# Shaping a minibinder against a SLAP domain-containing protein

A tryptophan on a helix near the N-terminus is the landmark of this site, in a SLAP domain-containing protein from Fictibacillus. Our binder is a helical miniprotein of 72 residues. Nothing here is measured: all structures and effects on binding are computed predictions.

The target sequence: MQRLMFEQKWDQTISEQDRALITNLFEQSKHEEGAPVKFTFVRSALNHKGDLLVMCLLHHFGGETLTFSEQELTYYEKGSAVAQSVFTITHTALPPHTSMPWTFIFPKQTVMKQPTLAHGELRL

The starting binder: SEEEEEAIEELLRKLKEAIERDDLDEAEDALRSFLEEYPDVDKMFLYQILFNFEFKDEDKKELIEKVLEVLQ

The predicted pose of the binder on its target:
């Protein structure tokens, strides 16, 4: 049984519109098996410094607690690599069979081409 | 720590109130005071949870961006 979990502080700041969107995306994507970890895109944005913020559902389909550490991620738009960086989630581990919304921040210097901010994809 | 976690929750409450009142000074003061007390906090984590406020209230985007500059 895949569960949807919100990190506690993240839960306090998310908009009601995004909560509904994330919940709906979870129900559509919670049965995607095959790989132990997958990402479902939610939205992206640029801050005023040009950093790229990518909000996603991080799906952990495995049966053991996941510690997300020093993991390289590449962000794609329409099949082209847009940004690549290394990430560690220090505030929480994911329990077995748990999906969690998270925002990965790609510093401007790791952005390889101008983001369109349309639908994108995160890959390990 | 549990103390840091509770302090972050209190910070979020103060920031929500300051943002609703359009009080940039109050918001910046709250965040600076927190960072002085908790200088080892994970600033990237704090940045992303605060950035969620921009999605909540587009009318406050510029104010929230100025508050986020305190983390940079």
């Amino acid at each position: 049984m895949q569960r949807l979990m919100f990190e506690q502080k993240w839960d306090q700041t998310i908009s009601e519109q995004d909560r509904a969107l994330i919940t709906n995306l979870f129900e559509q994507s919670k049965h995607e098996e095959g790989a132990p970890v997958k990402f479902t895109f939610v939205r992206s944005a640029l801050n005023h410094k040009g950093d790229l913020l990518v909000m996603c559902l991080l799906h952990h389909f495995g049966g053991e607690t996941l510690t997300f550490s020093e993991q390289e991620l590449t962000y794609y738009e329409k099949g082209s690599a847009v940004a690549q960086s290394v990430f560690t989630i220090t505030h929480t581990a994911l329990p077995p069979h748990t999906s969690m919304p998270w925002t990965f921040i790609f510093p401007k210097q790791t952005v390889m081409k101008q983001p369109t901010l349309a639908h994108g994809e995160l890959r390990l | 720590s549990e103390e840091e976690e509770e302090a972050i929750e209190e910070l979020l409450r103060k920031l929500k109130e300051a943002i609703e009142r359009d009080d940039l000074d109050e918001a910046e003061d709250a965040l600076r005071s927190f960072l002085e007390e908790y200088p080892d906090v994970d600033k990237m984590f704090l940045y992303q949870i605060l950035f969620n406020f921009e999605f909540k209230d587009e009318d406050k985007k510029e104010l929230i961006e100025k508050v986020l500059e305190v983390l940079q």

The tryptophan is target W10, with target K9 and T13 nearby and strands carrying target L53, W102, T103 and I105 alongside. The binder faces this surface mainly with helices 1 and 3. Each variant is compared with the parent sequence, meaning the best design so far. Residues belong to the binder unless marked as the target's.

## E9K/F45Q/N52E/F53L

The binder with E9K/F45Q/N52E/F53L is predicted to underperform the parent sequence by a wide margin. In the parent, E9 lies against target K9, F45 against target E7, K9, H91 and W102, and N52 and F53 against target T13. The variant has no reliable placement, so we cannot assign the loss to any one substitution.

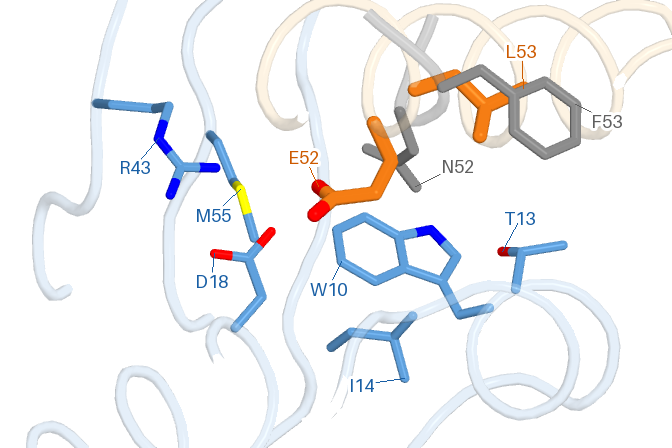
N52E and F53L near target W10, T13 and I14, with old side chains gray, new ones orange and target residues blue. Here and below, any dashes link polar atoms that lie close in one sampled model; the discussion ignores those that don't recur across predictions.

## M44D/I49L

Judged against the parent sequence, the M44D/I49L variant's predicted hold on the target is firmer. On helix 3, D44 rests against target I105, which methionine only grazes. L49 keeps isoleucine's contacts with target K9 and W10 and its backbone hydrogen bond to target T13, and now packs against that threonine too. Moving the branch outward may improve the fit, though either substitution could be responsible. This variant becomes the parent.

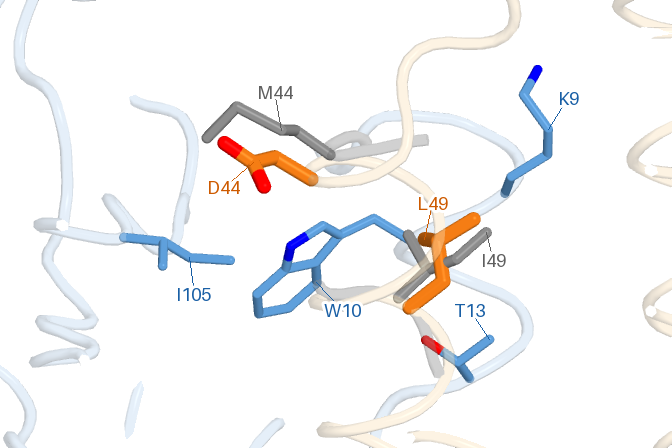
I49L and M44D with target K9, W10, T13 and I105.

## F45V/N52R

Carrying F45V/N52R, the binder is expected to attach much less firmly. No dependable binding arrangement emerges. Valine probably cannot cover the surface of the F45 ring, and arginine may be too long to replace N52, which sits against target W10 and hydrogen-bonds to target T13.

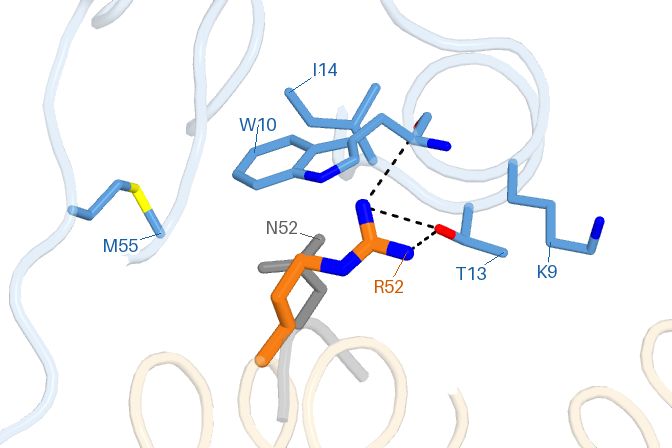
N52R among target K9, W10, T13, I14 and M55.

## N52V/K56Q

N52V/K56Q is predicted to be strongly unfavorable for binding. Valine has no polar side-chain group, so the hydrogen bond to target T13 disappears and only glancing contacts remain. Q56 bonds to the backbone of target T13 instead of target Q12 and loses contact with target I14. L49 also loses its backbone hydrogen bond, suggesting that this end of helix 3 sits less well.

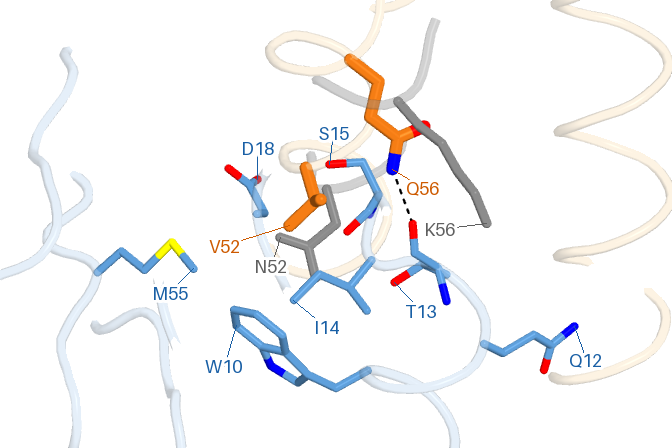
K56Q and N52V beside target W10, Q12, T13, I14 and S15.

## F45H/Q48H

With F45H/Q48H in place, the modelled binder binds much more loosely. H45 hydrogen-bonds to target H91 but gives up the packing on target E7, K9 and W102. H48 preserves glutamine's hydrogen bond to target W10 but misses the one to the target T103 backbone. A new polar contact, it seems, does not pay for these losses.

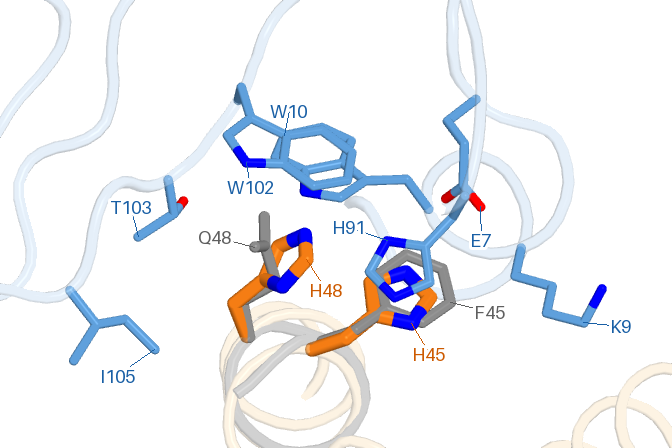
Q48H and F45H with target K9, W10, H91, W102 and T103.

## D44Q/F45A

The binder with D44Q/F45A is predicted to fall far short of the parent sequence. Q44 touches target I105 just as aspartate does, whereas A45 makes no lasting contact. The likelier cause is therefore the missing ring, since a methyl group cannot span the space between target K9, H91 and W102.

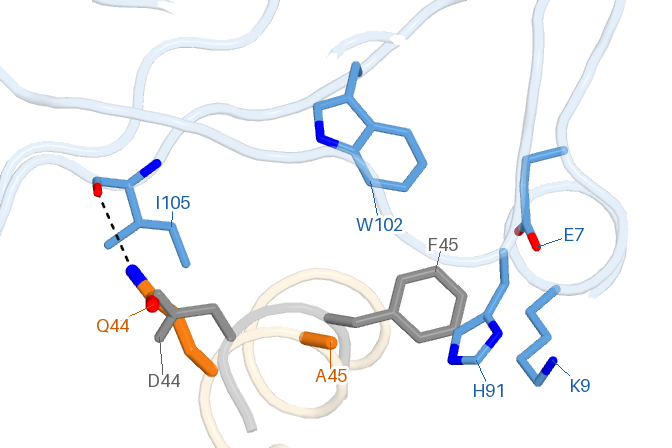
F45A and D44Q with target E7, K9, H91, W102 and I105.

## E5A/F55E

Against the parent sequence, the E5A/F55E variant's computed hold is looser. On helix 1, alanine removes a salt bridge to target K9 and a hydrogen bond to target H91, although it also removes a negative charge close to target E7. E55 gives up phenylalanine's packing on target R43 and forms no salt bridge in return. An opposite charge presumably helps only if it can reach its partner.

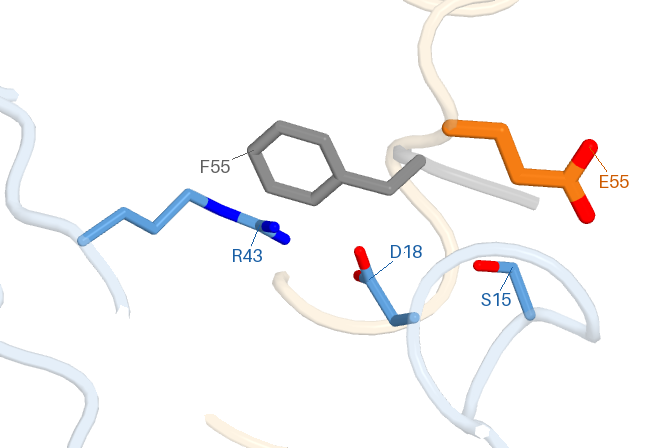
F55E near target S15, D18 and R43.

## E5R/K56A

Carrying E5R/K56A, the binder should attach far less firmly, by prediction. R5 finds a hydrogen bond to target Q8, but puts a positive charge beside target K9, where glutamate makes a salt bridge. A56 still touches target S15 but loses target I14 and the bond to the target Q12 backbone. Both repulsion and lost reach may contribute.

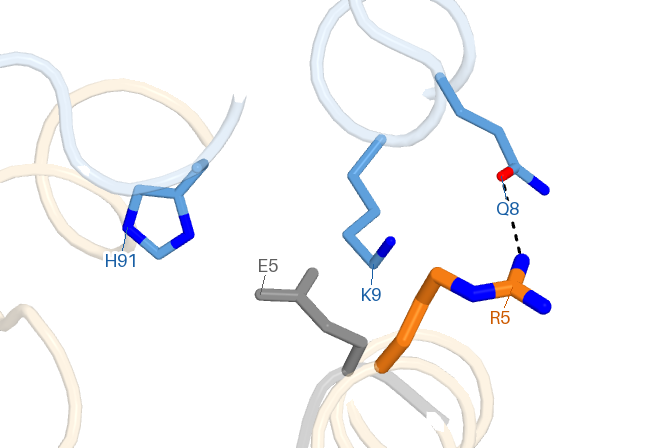
E5R beside target Q8, K9 and H91.

## E5R/Q48N

E5R/Q48N is computed to be highly unfavorable for binding. R5 again brings its charge near target K9, now with no compensating hydrogen bond. N48, one methylene shorter than glutamine, keeps both hydrogen bonds but no longer packs against target W10. Charge reversal is the common thread with the previous variant, although neither tests it alone.

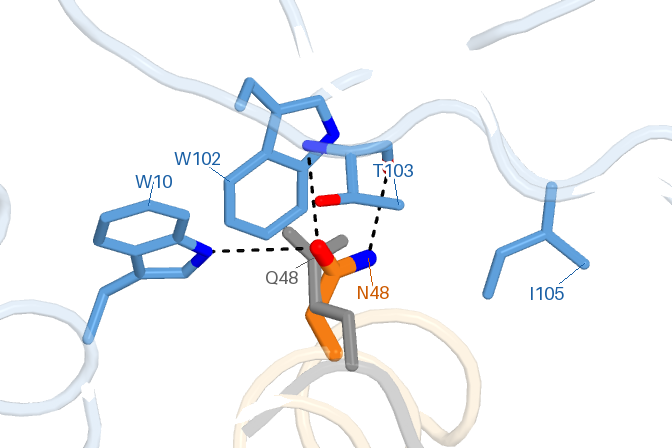
Q48N with target W10, W102, T103 and I105.

## E5D/E9G

Once E5D/E9G is introduced, the binder is predicted to bind about as before. D5 only brushes target K9 and H91, and G9 loses glutamate's hydrogen bond to target Q8 and most of its contact with target K9. These helix 1 contacts appear dispensable, so the charge at position 5 may matter more than its particular bonds. The parent stays unchanged.

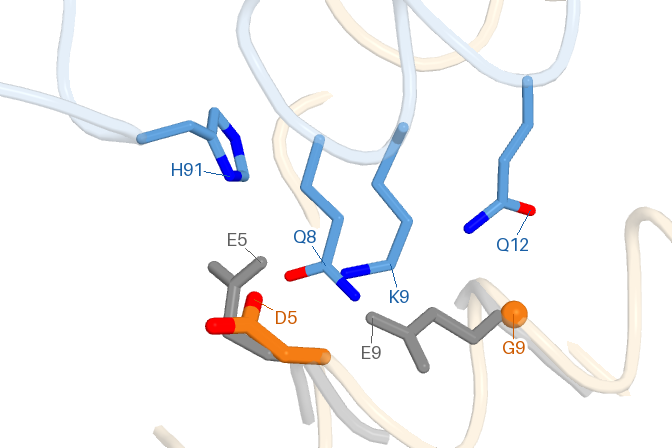
E5D and E9G facing target Q8, K9, Q12 and H91.

## Y47E/F53L

The binder with Y47E/F53L is predicted to outbind the parent sequence. E47 keeps tyrosine's hydrogen bond to target N47 and its contact with target I105, but leaves target L53 and brings a like charge near target D51. Binder L53 packs on target T13 as phenylalanine does. Elsewhere, K16 takes over from K56 in bonding to the target Q12 backbone. These contacts do not readily explain the gain. Both substitutions are carried forward.

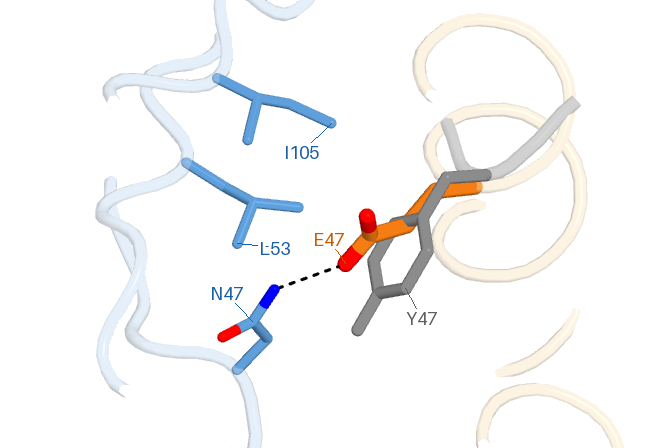
Y47E with target N47, L53 and I105.

## Q48L/L49I

Relative to the parent sequence, the Q48L/L49I variant's modelled hold is looser. I49, a return to the starting residue, touches the same target residues as leucine. L48 still packs on target W10, W102 and T103 but cannot hydrogen-bond to the first or to the backbone of the last. Unsatisfied polar groups on the target are a plausible cost, though the reversion may share the blame.

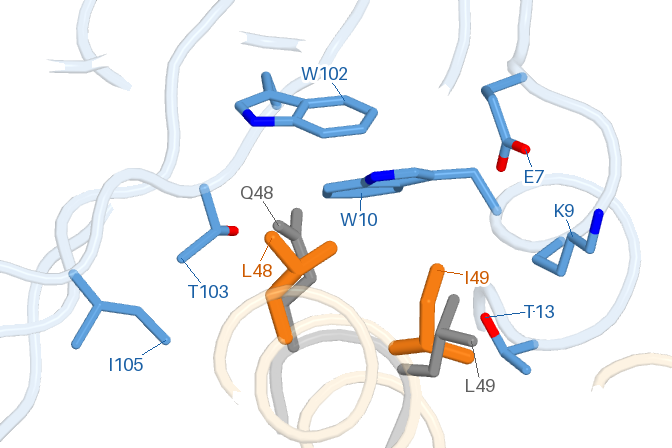
Q48L and L49I with target K9, W10, T13, W102 and T103.

## E5H/E47D/Q48Y/F55R

Carrying E5H/E47D/Q48Y/F55R, the binder is expected to attach far more weakly. Its position on the target is uncertain, so we can reason only from the parent. Tyrosine may crowd the space Q48 occupies, and R55 puts a positive charge where phenylalanine meets target R43. H5 removes the acid beside target K9, and D47 shortens the side chain that reaches target N47.

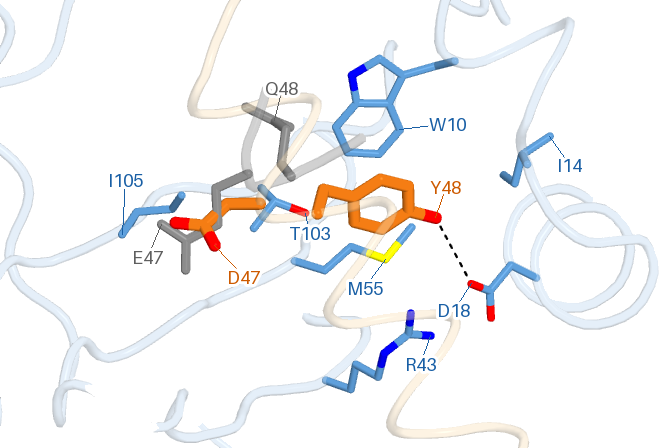
Q48Y and E47D with target W10, M55, T103 and I105.

## I8L/F45W

I8L/F45W is strongly unfavorable for predicted binding. L8 keeps isoleucine's contact with target K9, and W45 touches the same target residues as phenylalanine, so their contacts do little to explain the drop. One clue is that E5 loses its hydrogen bond to target H91. The larger ring may shift helix 1, but so might the leucine.

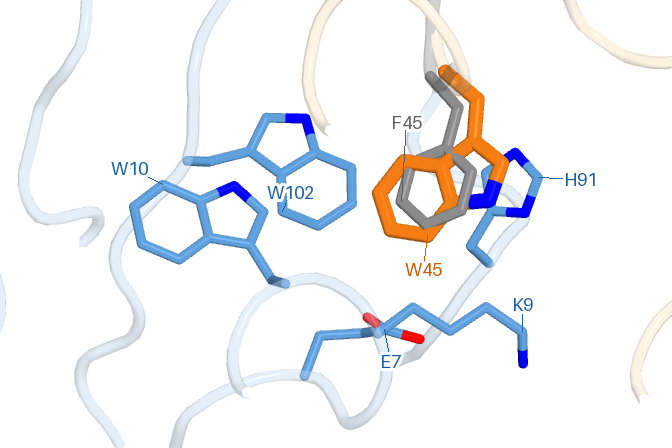
F45W among target E7, K9, W10, H91 and W102.

## E47Q/Q48F

With E47Q/Q48F installed, the binder is predicted to bind much more loosely. It settles into no trustworthy arrangement. Q47 could in principle still hydrogen-bond to target N47, whereas F48 adds bulk and cannot make glutamine's bonds to target W10 and T103. Position 48 is thus the stronger suspect.

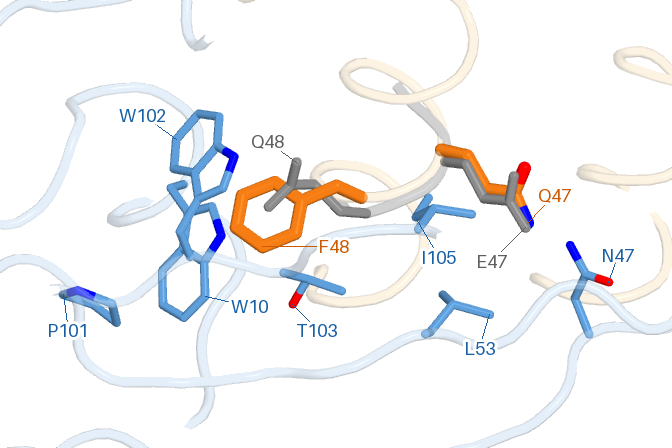
Q48F and E47Q, laid onto the parent's pose, with target W10, N47, W102 and T103.

## E9D/F51W

The binder with E9D/F51W roughly matches the parent sequence in predicted binding. D9 gains a salt bridge to target K9 and a hydrogen bond to target Q12. W51 extends phenylalanine's footprint on target A45 and L53 to target R43, S44, M55 and T103. Meanwhile Q48 loses its packing on target W10, which may offset these additions. More contact need not mean a better design, and the parent is retained.

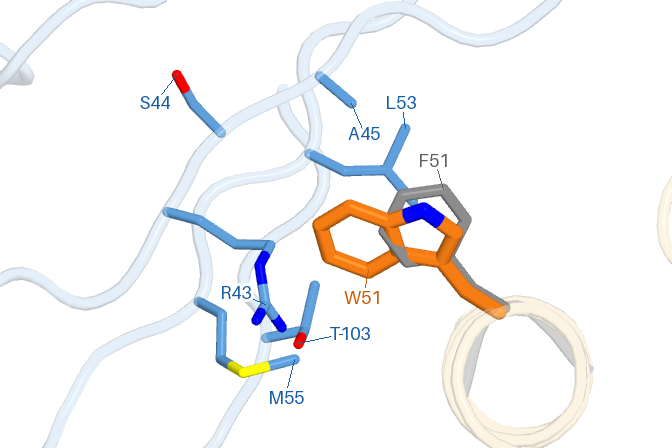
F51W over target R43, S44, A45, L53, M55 and T103.

## L12I/F51W/F55Q/D57N

Compared with the parent sequence, the L12I/F51W/F55Q/D57N variant's predicted hold is firmer. W51 again spreads across the target strands, this time with Q48's packing intact. Q55 largely withdraws from target R43, which the tryptophan now reaches. I12 keeps target T13 but leaves target K9, and loop residue 57 has no stable contact before or after. K56 gains a hydrogen bond to the target I14 backbone, and E65 one to target H48.

The smaller residue at 55 may suit the larger ring at 51, but no variant isolates that pairing. All four substitutions enter the parent.

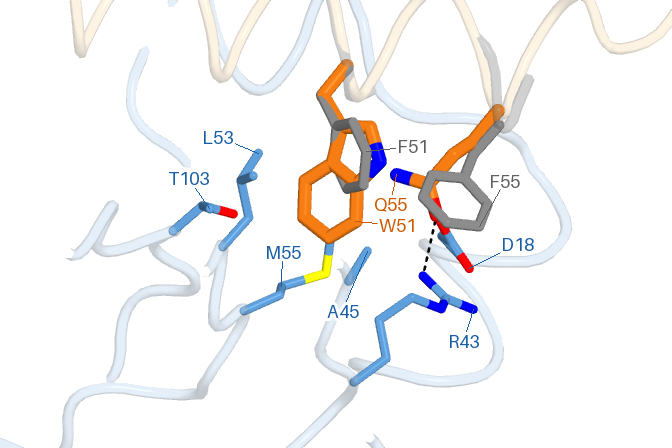
F51W and F55Q with target D18, R43, A45, L53, M55 and T103.

## D44F/N52Y

Carrying D44F/N52Y, the modelled binder attaches much less firmly. No credible placement is found. Rings replace two small polar residues, D44 against target I105 and N52 against target W10 and T13. Tyrosine may be unable to reproduce asparagine's close fit and hydrogen bond, consistent with the other replacements at 52, though F44 could also interfere.

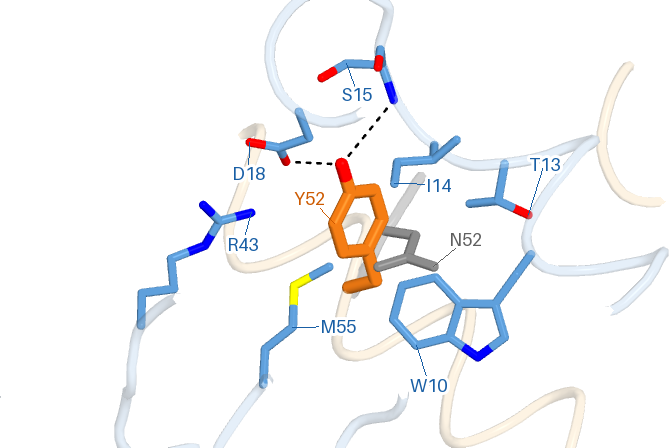
N52Y near target W10, T13, I14, D18 and M55.

## The resulting design

The best design overall is the L12I/F51W/F55Q/D57N variant, which also inherits M44D/I49L and Y47E/F53L. It is predicted to bind far better than the starting binder, with a confidently modelled interface.

Its sequence: SEEEEEAIEELIRKLKEAIERDDLDEAEDALRSFLEEYPDVDKDFLEQLLWNLEQKNEDKKELIEKVLEVLQ

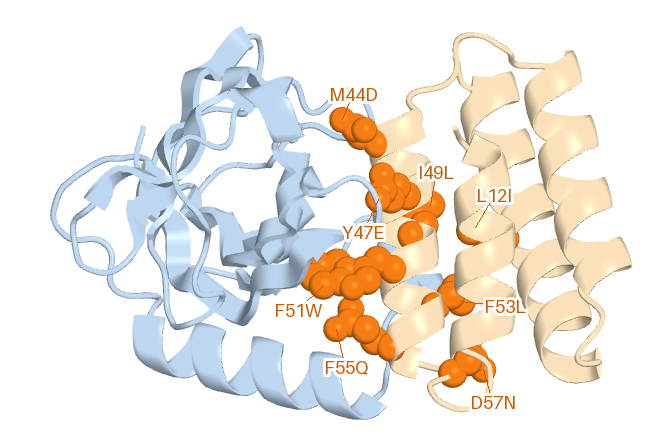
The whole final complex, with the target pale blue, the binder pale orange and side chains that differ from the start as orange spheres.

## What this target wants

The predictions favor an interface carried by binder helix 3. Position 45 appears to want phenylalanine against target K9, H91 and W102. Position 48 suits glutamine, which both packs on target W10 and hydrogen-bonds to it and to the target T103 backbone. Position 52 suits asparagine, a compact polar partner for target T13. Every variant altering one of these three is predicted to bind worse, although each also carries another substitution.

Around this core, the favored combination has leucines at 49 and 53 against target T13, acids at 44 and 47 by target I105, and tryptophan at 51 across the strands, with glutamine at 55. Lysine at 56 offers the reach to contact the target loop at I14 and S15. On helix 1, either acid seems to serve at position 5, and position 9 tolerates aspartate or glycine.

The predictions argue against a positive charge beside target K9, a smaller or larger side chain at 45, and aromatic or purely hydrophobic residues at 48 and 52.